Engineer: The target is a DUF4326 domain-containing protein from Stenotrophomonas.

Target sequence: MKNSITIVGASDGFRDEVLLREKLGKYLPGVFGGDVILLNDVSGMLGRYFKDGVLDSISPFMHLREKRKLISQASRFIYFWDGATISDFVHLSVVSRKPVKTIFVTTTRVVNKDRGSEYDVYIGRGTPWGNPFAIGENGMDRRQVISAYREFFKKKFIDDPQGNRDIRTLKGLVLGCHCKPEACHGDVICEYLNSLDEDES

Starting minibinder: MKKSLKETLGFLYIKVYTMLKGGWYTPENEPTEDEIRKMIRDPRKRKLMKKAARSFLEQNKDEDDDIVKQVEEALKYLESL

Folding the sequences together gives this model.
């Protein structure tokens, strides 16, 4: 008969090899060899996973008619997707009425609200997300304050089921602080949320 | 011409919908109109849909294709809410 072609794509910031192997093993068991086309494999992780099975590795920067032609060649699609990059390929895949799997790989980031940057949620003092430790209190410097926040964060937001549900509402959002470009507790939040697996069923 | 919320929004609800569902997205497991309405009414989910639309347009706005017009209309709708 004929070979089915799978397009496997990824957003620019996707770098989690453990998640990659878990999800590809789950959703593409037995897809190996010359039956995949890679899309936007910036990190090279997809190429390393599939090795000799890669039919082509393609940049997303092309005319829309070429995107449509690419979509028409495949029978199914899987994307490690941040919800923004390659969104046109995700769209075209969906309207083709063929199977699509997206694994949502959020990129949560922190901006300094004092610089006029737009943000979704403020994370400073007075919010549930705030760092209760202050620079200069008890002789702590910035690094020590952030280290103390890591322990606080683990207890409040990782080990407590309700706290965990609360912090996950920030996933994929732009967090507002007063600290950037200096290190802050927002970095701890982003590090955790950007490490999360989107499949929580 | 009459349009459903799915036709109005195109792919934009998919980003949010895939966060809610664990399996493959196929025509047989499309969200209902009510599920889409709930996603639109959530300000955070609405913002994610706008982000997807803006990203699409950033790469394709100069193309003469109905899908670009569809995404433009969907973004305008979302911005009106």
């Amino acid at each position: 008969m004929k070979n089915s072609i799978t397009i496997v794509g990824a957003s620019d910031g996707f770098r989690d090899e453990v998640l990659l192997r878990e999800k590809l093993g789950k959703y593409l068991p037995g897809v190996f060899g010359g039956d995949v086309i890679l899309l936007n494999d910036v990190s090279g992780m997809l190429g390393r996973y599939f090795k000799d099975g890669v039919l082509d590795s393609i940049s997303p920067f092309m005319h829309l008619r070429e995107k449509r032609k690419l979509i028409s060649q495949a029978s199914r699609f899987i994307y490690f997707w941040d919800g923004a990059t390659i969104s046109d390929f995700v769209h075209l895949s969906v309207v083709s009425r063929k199977p699509v799997k997206t694994i949502f790989v959020t990129t949560t980031r922190v901006v300094n609200k004092d610089r006029g940057s737009e943000y979704d949620v403020y994370i400073g003092r007075g919010t549930p997300w705030g760092n209760p430790f202050a620079i200069g209190e008890n002789g702590m410097d910035r690094r020590q304050v952030i280290s103390a926040y890591r322990e606080f964060f683990k207890k409040k937001f990782i080990d407590d089921p309700q706290g965990n549900r609360d912090i996950r509402t920030l996933k994929g959002l732009v967090l507002g602080c007063h600290c950037k470009p200096e290190a802050c507790h927002g970095d701890v939040i982003c590090e955790y949320l950007n490490s999360l697996d989107e499949d929580e069923s | 011409m009459k349009k459903s919320l799915k036709e109005t929004l195109g792919f934009l609800y998919i980003k949010v919908y895939t966060m809610l569902k664990g399996g493959w997205y196929t025509p047989e497991n499309e969200p209902t109109e009510d599920e889409i309405r709930k996603m639109i009414r959530d300000p955070r989910k609405r913002k994610l849909m706008k982000k997807a639309a803006r990203s699409f347009l950033e790469q394709n706005k100069d193309e003469d294709d109905d899908i670009v017009k569809q995404v433009e209309e969907a973004l305008k709708y979302l911005e009106s809410l």

Analyst: The structures and binding effects discussed here may be plausible, but all are computed rather than measured.

Engineer: Characterise the effect of the binder mutation R44->K on binding.

Analyst: Predicted binding is essentially unaltered. R44, in the binder's third helix, rests against target L173, while lysine keeps the positive charge but finds no lasting partner. That contact seems dispensable. The starting sequence remains the working design.

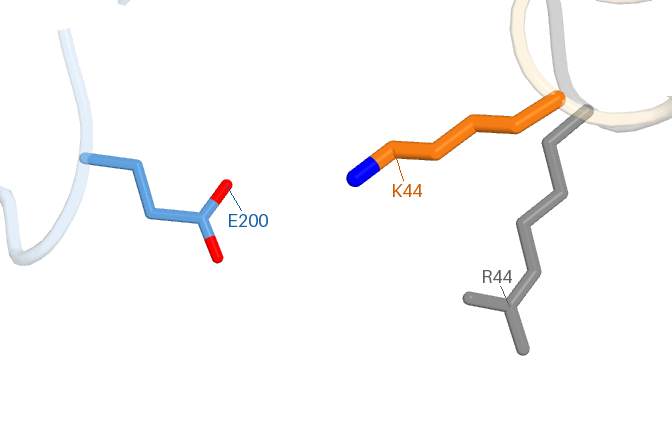
R44->K near target E200, with the old side chain gray, the new one orange and target residues blue. The close-ups each come from a single predicted structure, whose polar contacts are dashed; some don't hold up in repeat predictions, and the text doesn't count them.

Engineer: Are I14->F and W24->K together bad news for binding?

Analyst: Yes, predicted binding suffers badly. In the first helix, I14 touches target V94, and phenylalanine reaches H91 and V95 as well. The binder's loop residue W24 lies against target Y27, L28, R76, P99, V100 and K101, all of which lysine gives up. The binder also shifts on the target. Losing that broad aromatic surface could be costly, but this candidate cannot separate the two mutations. Neither is kept.

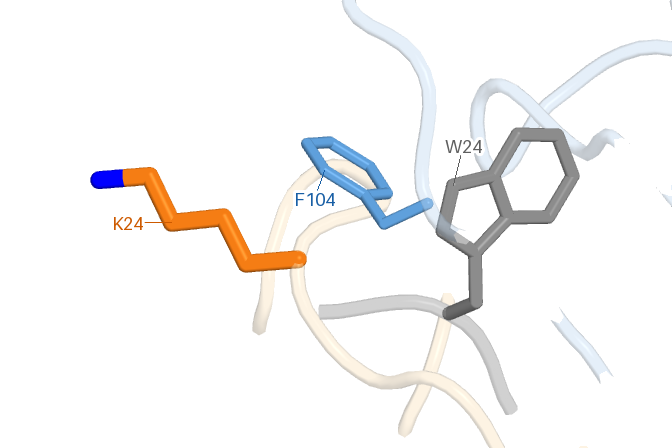
W24->K, with target F104.

Engineer: Does pairing K15->E with M19->L sacrifice binding strength?

Analyst: No, predicted strength improves. Both sit in the first helix. K15 touches target W81, whereas glutamate also meets V90 and H91 and hydrogen-bonds to that histidine. M19 touches target F104, whereas leucine adds W81 and T102, with a backbone hydrogen bond to T102. Elsewhere, binder E30 gains a salt bridge to target R97. A hydrogen-bond acceptor and a branched hydrophobe plausibly suit this mostly nonpolar patch, though their shares of the gain are unknown. Both enter the working design.

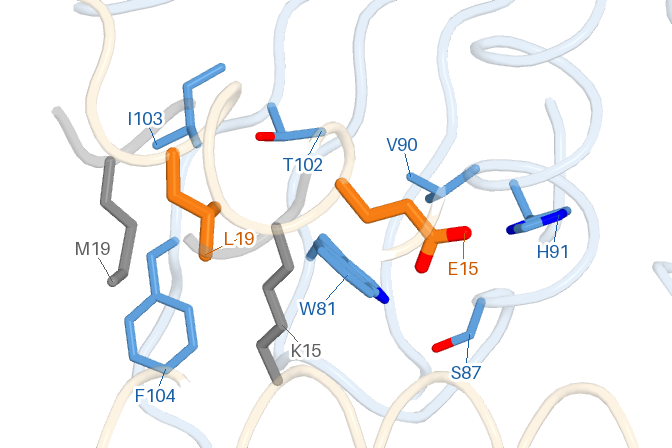
K15->E and M19->L, with target W81, V90, H91, T102 and F104.

Engineer: Would D34->E make the binder worse or better?

Analyst: Neither, according to the prediction. In the second helix, neither acid makes sustained contact with the target, so an extra methylene presumably changes little. D34 stays.

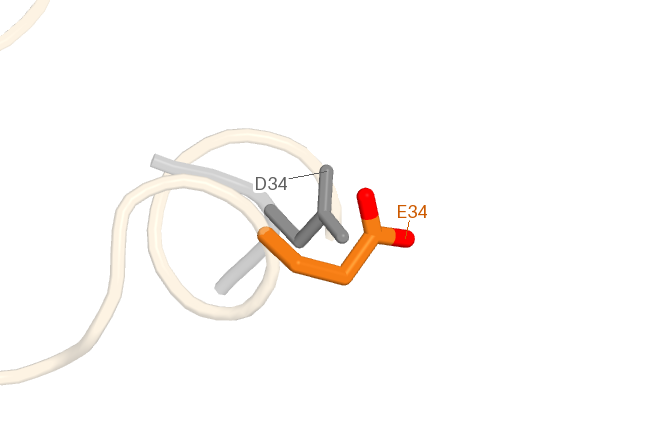
D34->E, with no target residue close enough to draw.

Engineer: Do E63->F and I67->T make this a weaker binder?

Analyst: Yes, much weaker in the model. The binder's loop residue E63 touches target L64 and hydrogen-bonds to its backbone. Phenylalanine lies against target H63 and L64, but its ring cannot make that bond. In the fourth helix, binder I67 leans on target H91, and threonine trades this for a hydrogen bond to target R68. Either lost interaction might explain the drop, and both mutations are discarded.

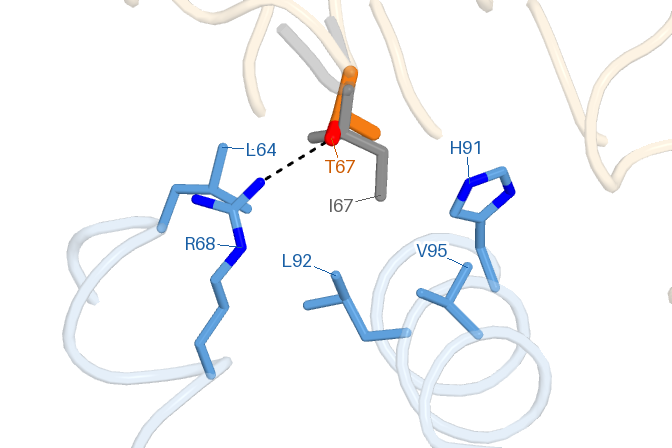
I67->T, with target L64, R68, H91, L92 and V95.

Engineer: What is the effect of F56->Y with N60->K?

Analyst: Computed binding suffers heavily. Tyrosine keeps the contacts that F56 makes from the third helix to target D88 and H91. In the following loop, N60 hydrogen-bonds to target K67 and D88, while lysine only grazes D88. Binder E63 also loses hold of target L64. An amide can both donate and accept hydrogen bonds, which probably suits this oppositely charged pair, but the tyrosine's added hydroxyl could contribute to the loss too. The working design stands.

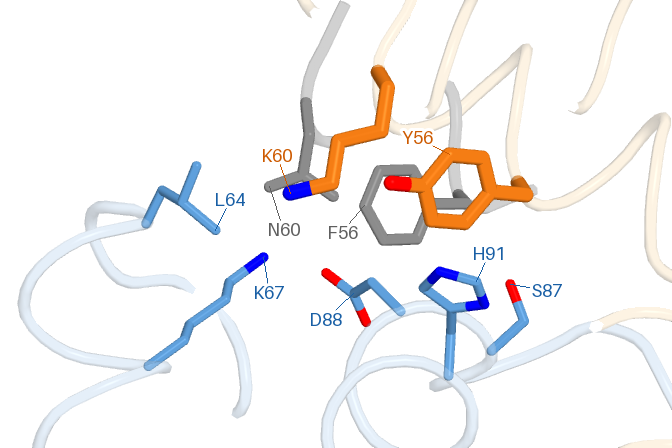
F56->Y and N60->K, with target L64, K67, S87, D88 and H91.

Engineer: Is A52->I bad news?

Analyst: No, the prediction is neutral. Alanine and isoleucine both meet target W81 from the third helix. Binder G10 gains a backbone hydrogen bond to target H91, while binder L19 loses target T102, so the extra bulk seems only to redistribute contacts. A52 is retained.

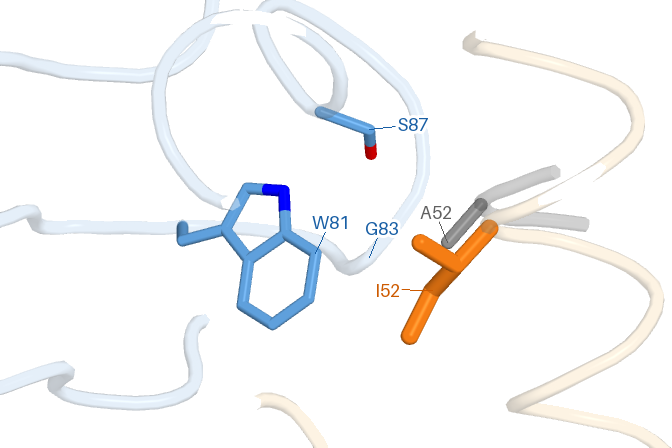
A52->I, with target W81, G83 and S87.

Engineer: Does N29->F cost binding strength?

Analyst: No, modelled strength improves. This loop asparagine has no persistent target contact, and phenylalanine merely brushes target R97. Elsewhere, binder F11 gains contact with target H91 and binder E15 with target V94, while the backbone hydrogen bond to target Y27 passes from binder G22 to G23. The ring may help settle the loop, but its own contact hardly explains the gain. F29 joins the working design.

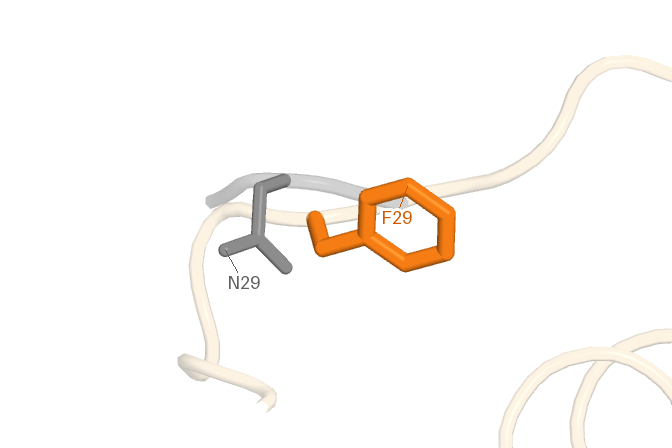
N29->F, with no target residue near enough to show.

Engineer: Would F29->Q make binding worse or better?

Analyst: Worse, as predicted. Glutamine loses the faint touch on target R97. Binder L12, W24 and Y25 also lose side contacts with target H91, I78 and V100 respectively, although binder T26 regains target P99. Both amides fare worse than phenylalanine here, which suggests an indirect benefit from the ring. F29 stays.

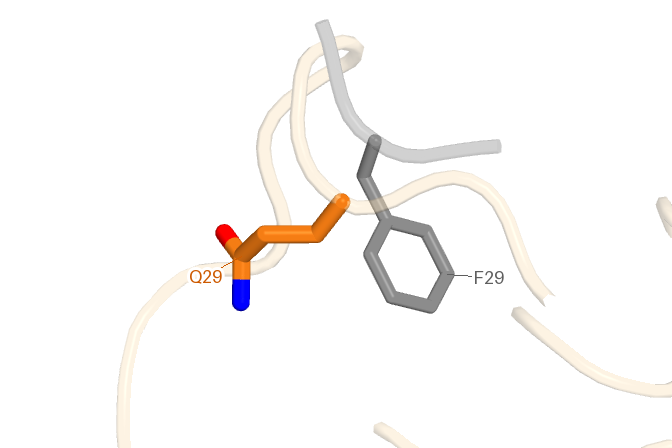
F29->Q, with no target residue within drawing range.

Engineer: Is the binder weaker with L19->K and G23->A?

Analyst: Yes, it is expected to be weaker. Lysine abandons the leucine's contacts with target W81, T102 and F104. In the loop, G23 has a backbone hydrogen bond to target Y27, while alanine just skims target K101. A charge may be unwelcome beside those aromatic rings, or the loop may need glycine's flexibility. The pair leaves that unresolved and is not adopted.

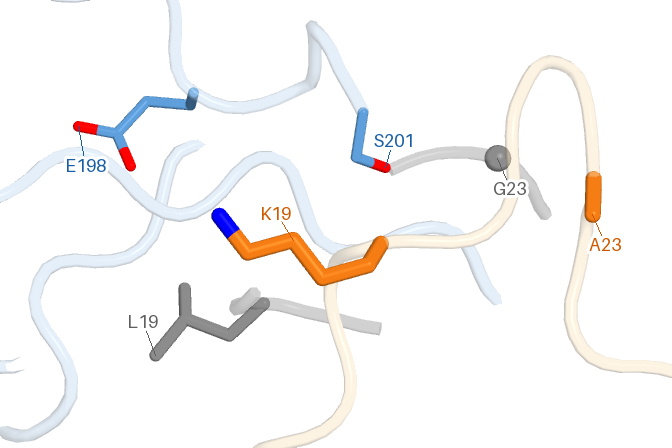
L19->K and G23->A, with target E198 and S201.

Engineer: Characterise the effect of L19->Y plus L20->I.

Analyst: Predicted binding falls sharply. Tyrosine keeps the backbone hydrogen bond to target T102 and lies against I103 and F104, but loses W81. Next door in the first helix, L20 lightly touches target F104 and the acidic E198, D199 and E200, and isoleucine makes no stable contact. The larger ring may fit poorly, or the beta-branched isoleucine may disturb the helix. Both leucines remain.

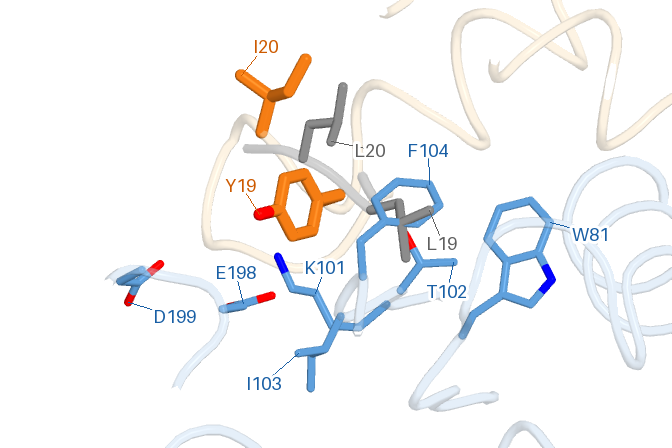
L19->Y and L20->I, with target W81, T102, I103, F104, E198 and D199.

Engineer: Does K51->Y spell trouble for binding?

Analyst: Yes, binding suffers in the prediction. From the third helix, K51 hydrogen-bonds to the backbone of target D82 and rests along G83 and A84. Tyrosine makes only glancing contact with target G83, R109 and E118. A flexible chain ending in an amine probably follows this target loop better than a rigid ring. K51 is kept.

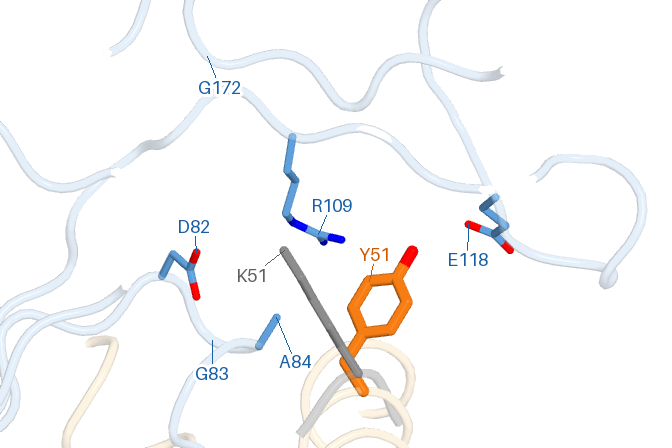
K51->Y, with target D82, G83, A84, R109, E118 and G172.

Engineer: Does I14->F alone sacrifice strength?

Analyst: Yes, a great deal of predicted strength. Isoleucine sits against target V94, which phenylalanine now scarcely reaches, and binder G23 loses its hydrogen bond to target Y27. The ring made more contacts in the earlier candidate with W24->K, yet both fare badly, suggesting that its shape suits this helix position poorly. It also means the earlier drop cannot simply be blamed on losing W24. I14 stays.

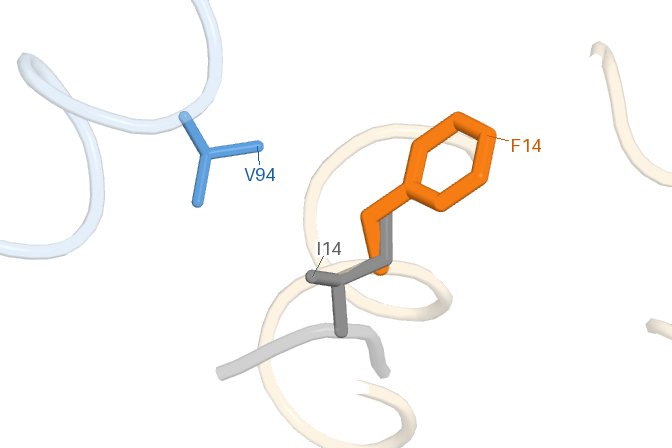
I14->F, with target V94.

Engineer: Would L12->M leave binding worse or better?

Analyst: Neither, in the model. L12, in the first helix, rests on target H91, and methionine touches it only lightly. Binder A52 and F56 lose backbone hydrogen bonds to target S87, while A52 gains one to target G83. A similarly sized hydrophobe seems adequate here. The working design keeps leucine.

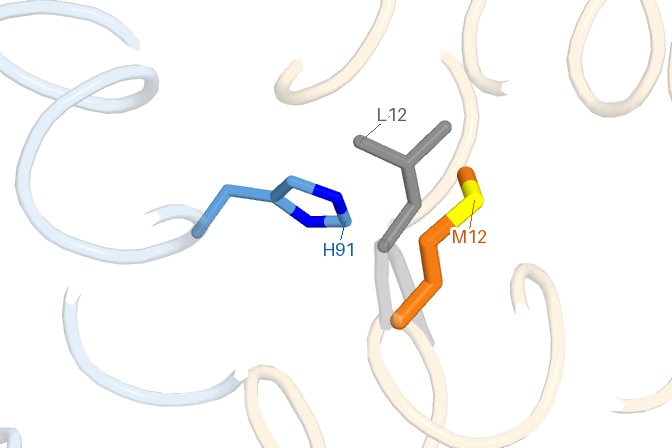
L12->M, with target H91.

Engineer: Do L12->A and E15->D weaken the binder?

Analyst: Yes, it is predicted to be weaker. Alanine retains only slight contact with target H91. Aspartate keeps the glutamate's hydrogen bond to H91 and its contacts with target W81 and V90, but loses V94, as does binder F11. Shortening both side chains may loosen the fit, and aspartate is also less favorable in helices, though neither mutation is isolated. Both are dropped.

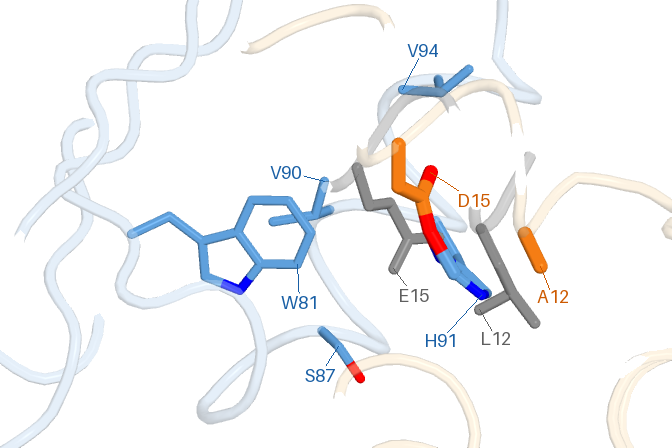
L12->A and E15->D, with target W81, S87, V90, H91 and V94.

Engineer: Which design comes out best overall?

Analyst: The one carrying K15->E, M19->L and N29->F. It is predicted to bind far better than the start, with a confidently modelled interface.

Final sequence: MKKSLKETLGFLYIEVYTLLKGGWYTPEFEPTEDEIRKMIRDPRKRKLMKKAARSFLEQNKDEDDDIVKQVEEALKYLESL

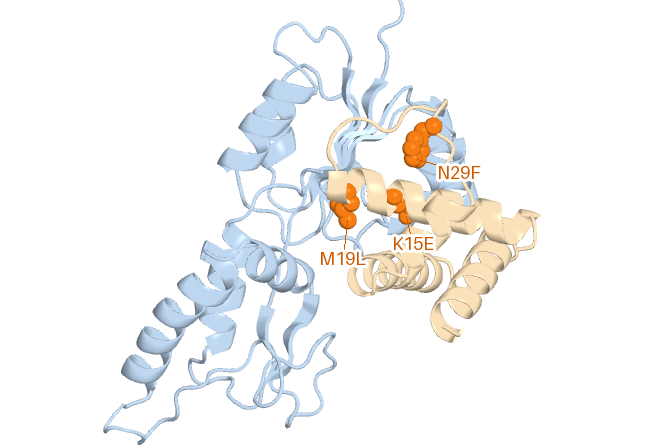
The final complex, with the target pale blue, the binder pale orange and side chains that differ from the start as orange spheres.

Engineer: What does this target want from a binder?

Analyst: The predictions favor close packing around target H91 and V94, supplied by binder F11, L12, I14, F56, I67 and V71. They favor isoleucine over phenylalanine at 14, and accept leucine or methionine at 12. They also favor the pairing of E15, hydrogen-bonded to target H91, with L19, set against target W81, T102 and F104.

In the binder's loop, the favored design has G23 bonded to target Y27, W24 spread across the neighboring surface, and Y25 paired backbone to backbone with target V100. Phenylalanine is preferred to an amide at 29, despite little direct contact. Polar anchors complete the modelled interface: binder K51 to the backbone of target D82, N60 to target K67 and D88, and E63 to the backbone of target L64.

The clearest things to avoid are phenylalanine at 14 and tyrosine at 51. Lysine at 19, 24 or 60, tyrosine at 19, phenylalanine at 63, threonine at 67 and shorter side chains at 12 and 15 are also suspect, though they appear only in paired mutations. The substitutions tried at 34, 44 and 52 make little predicted difference.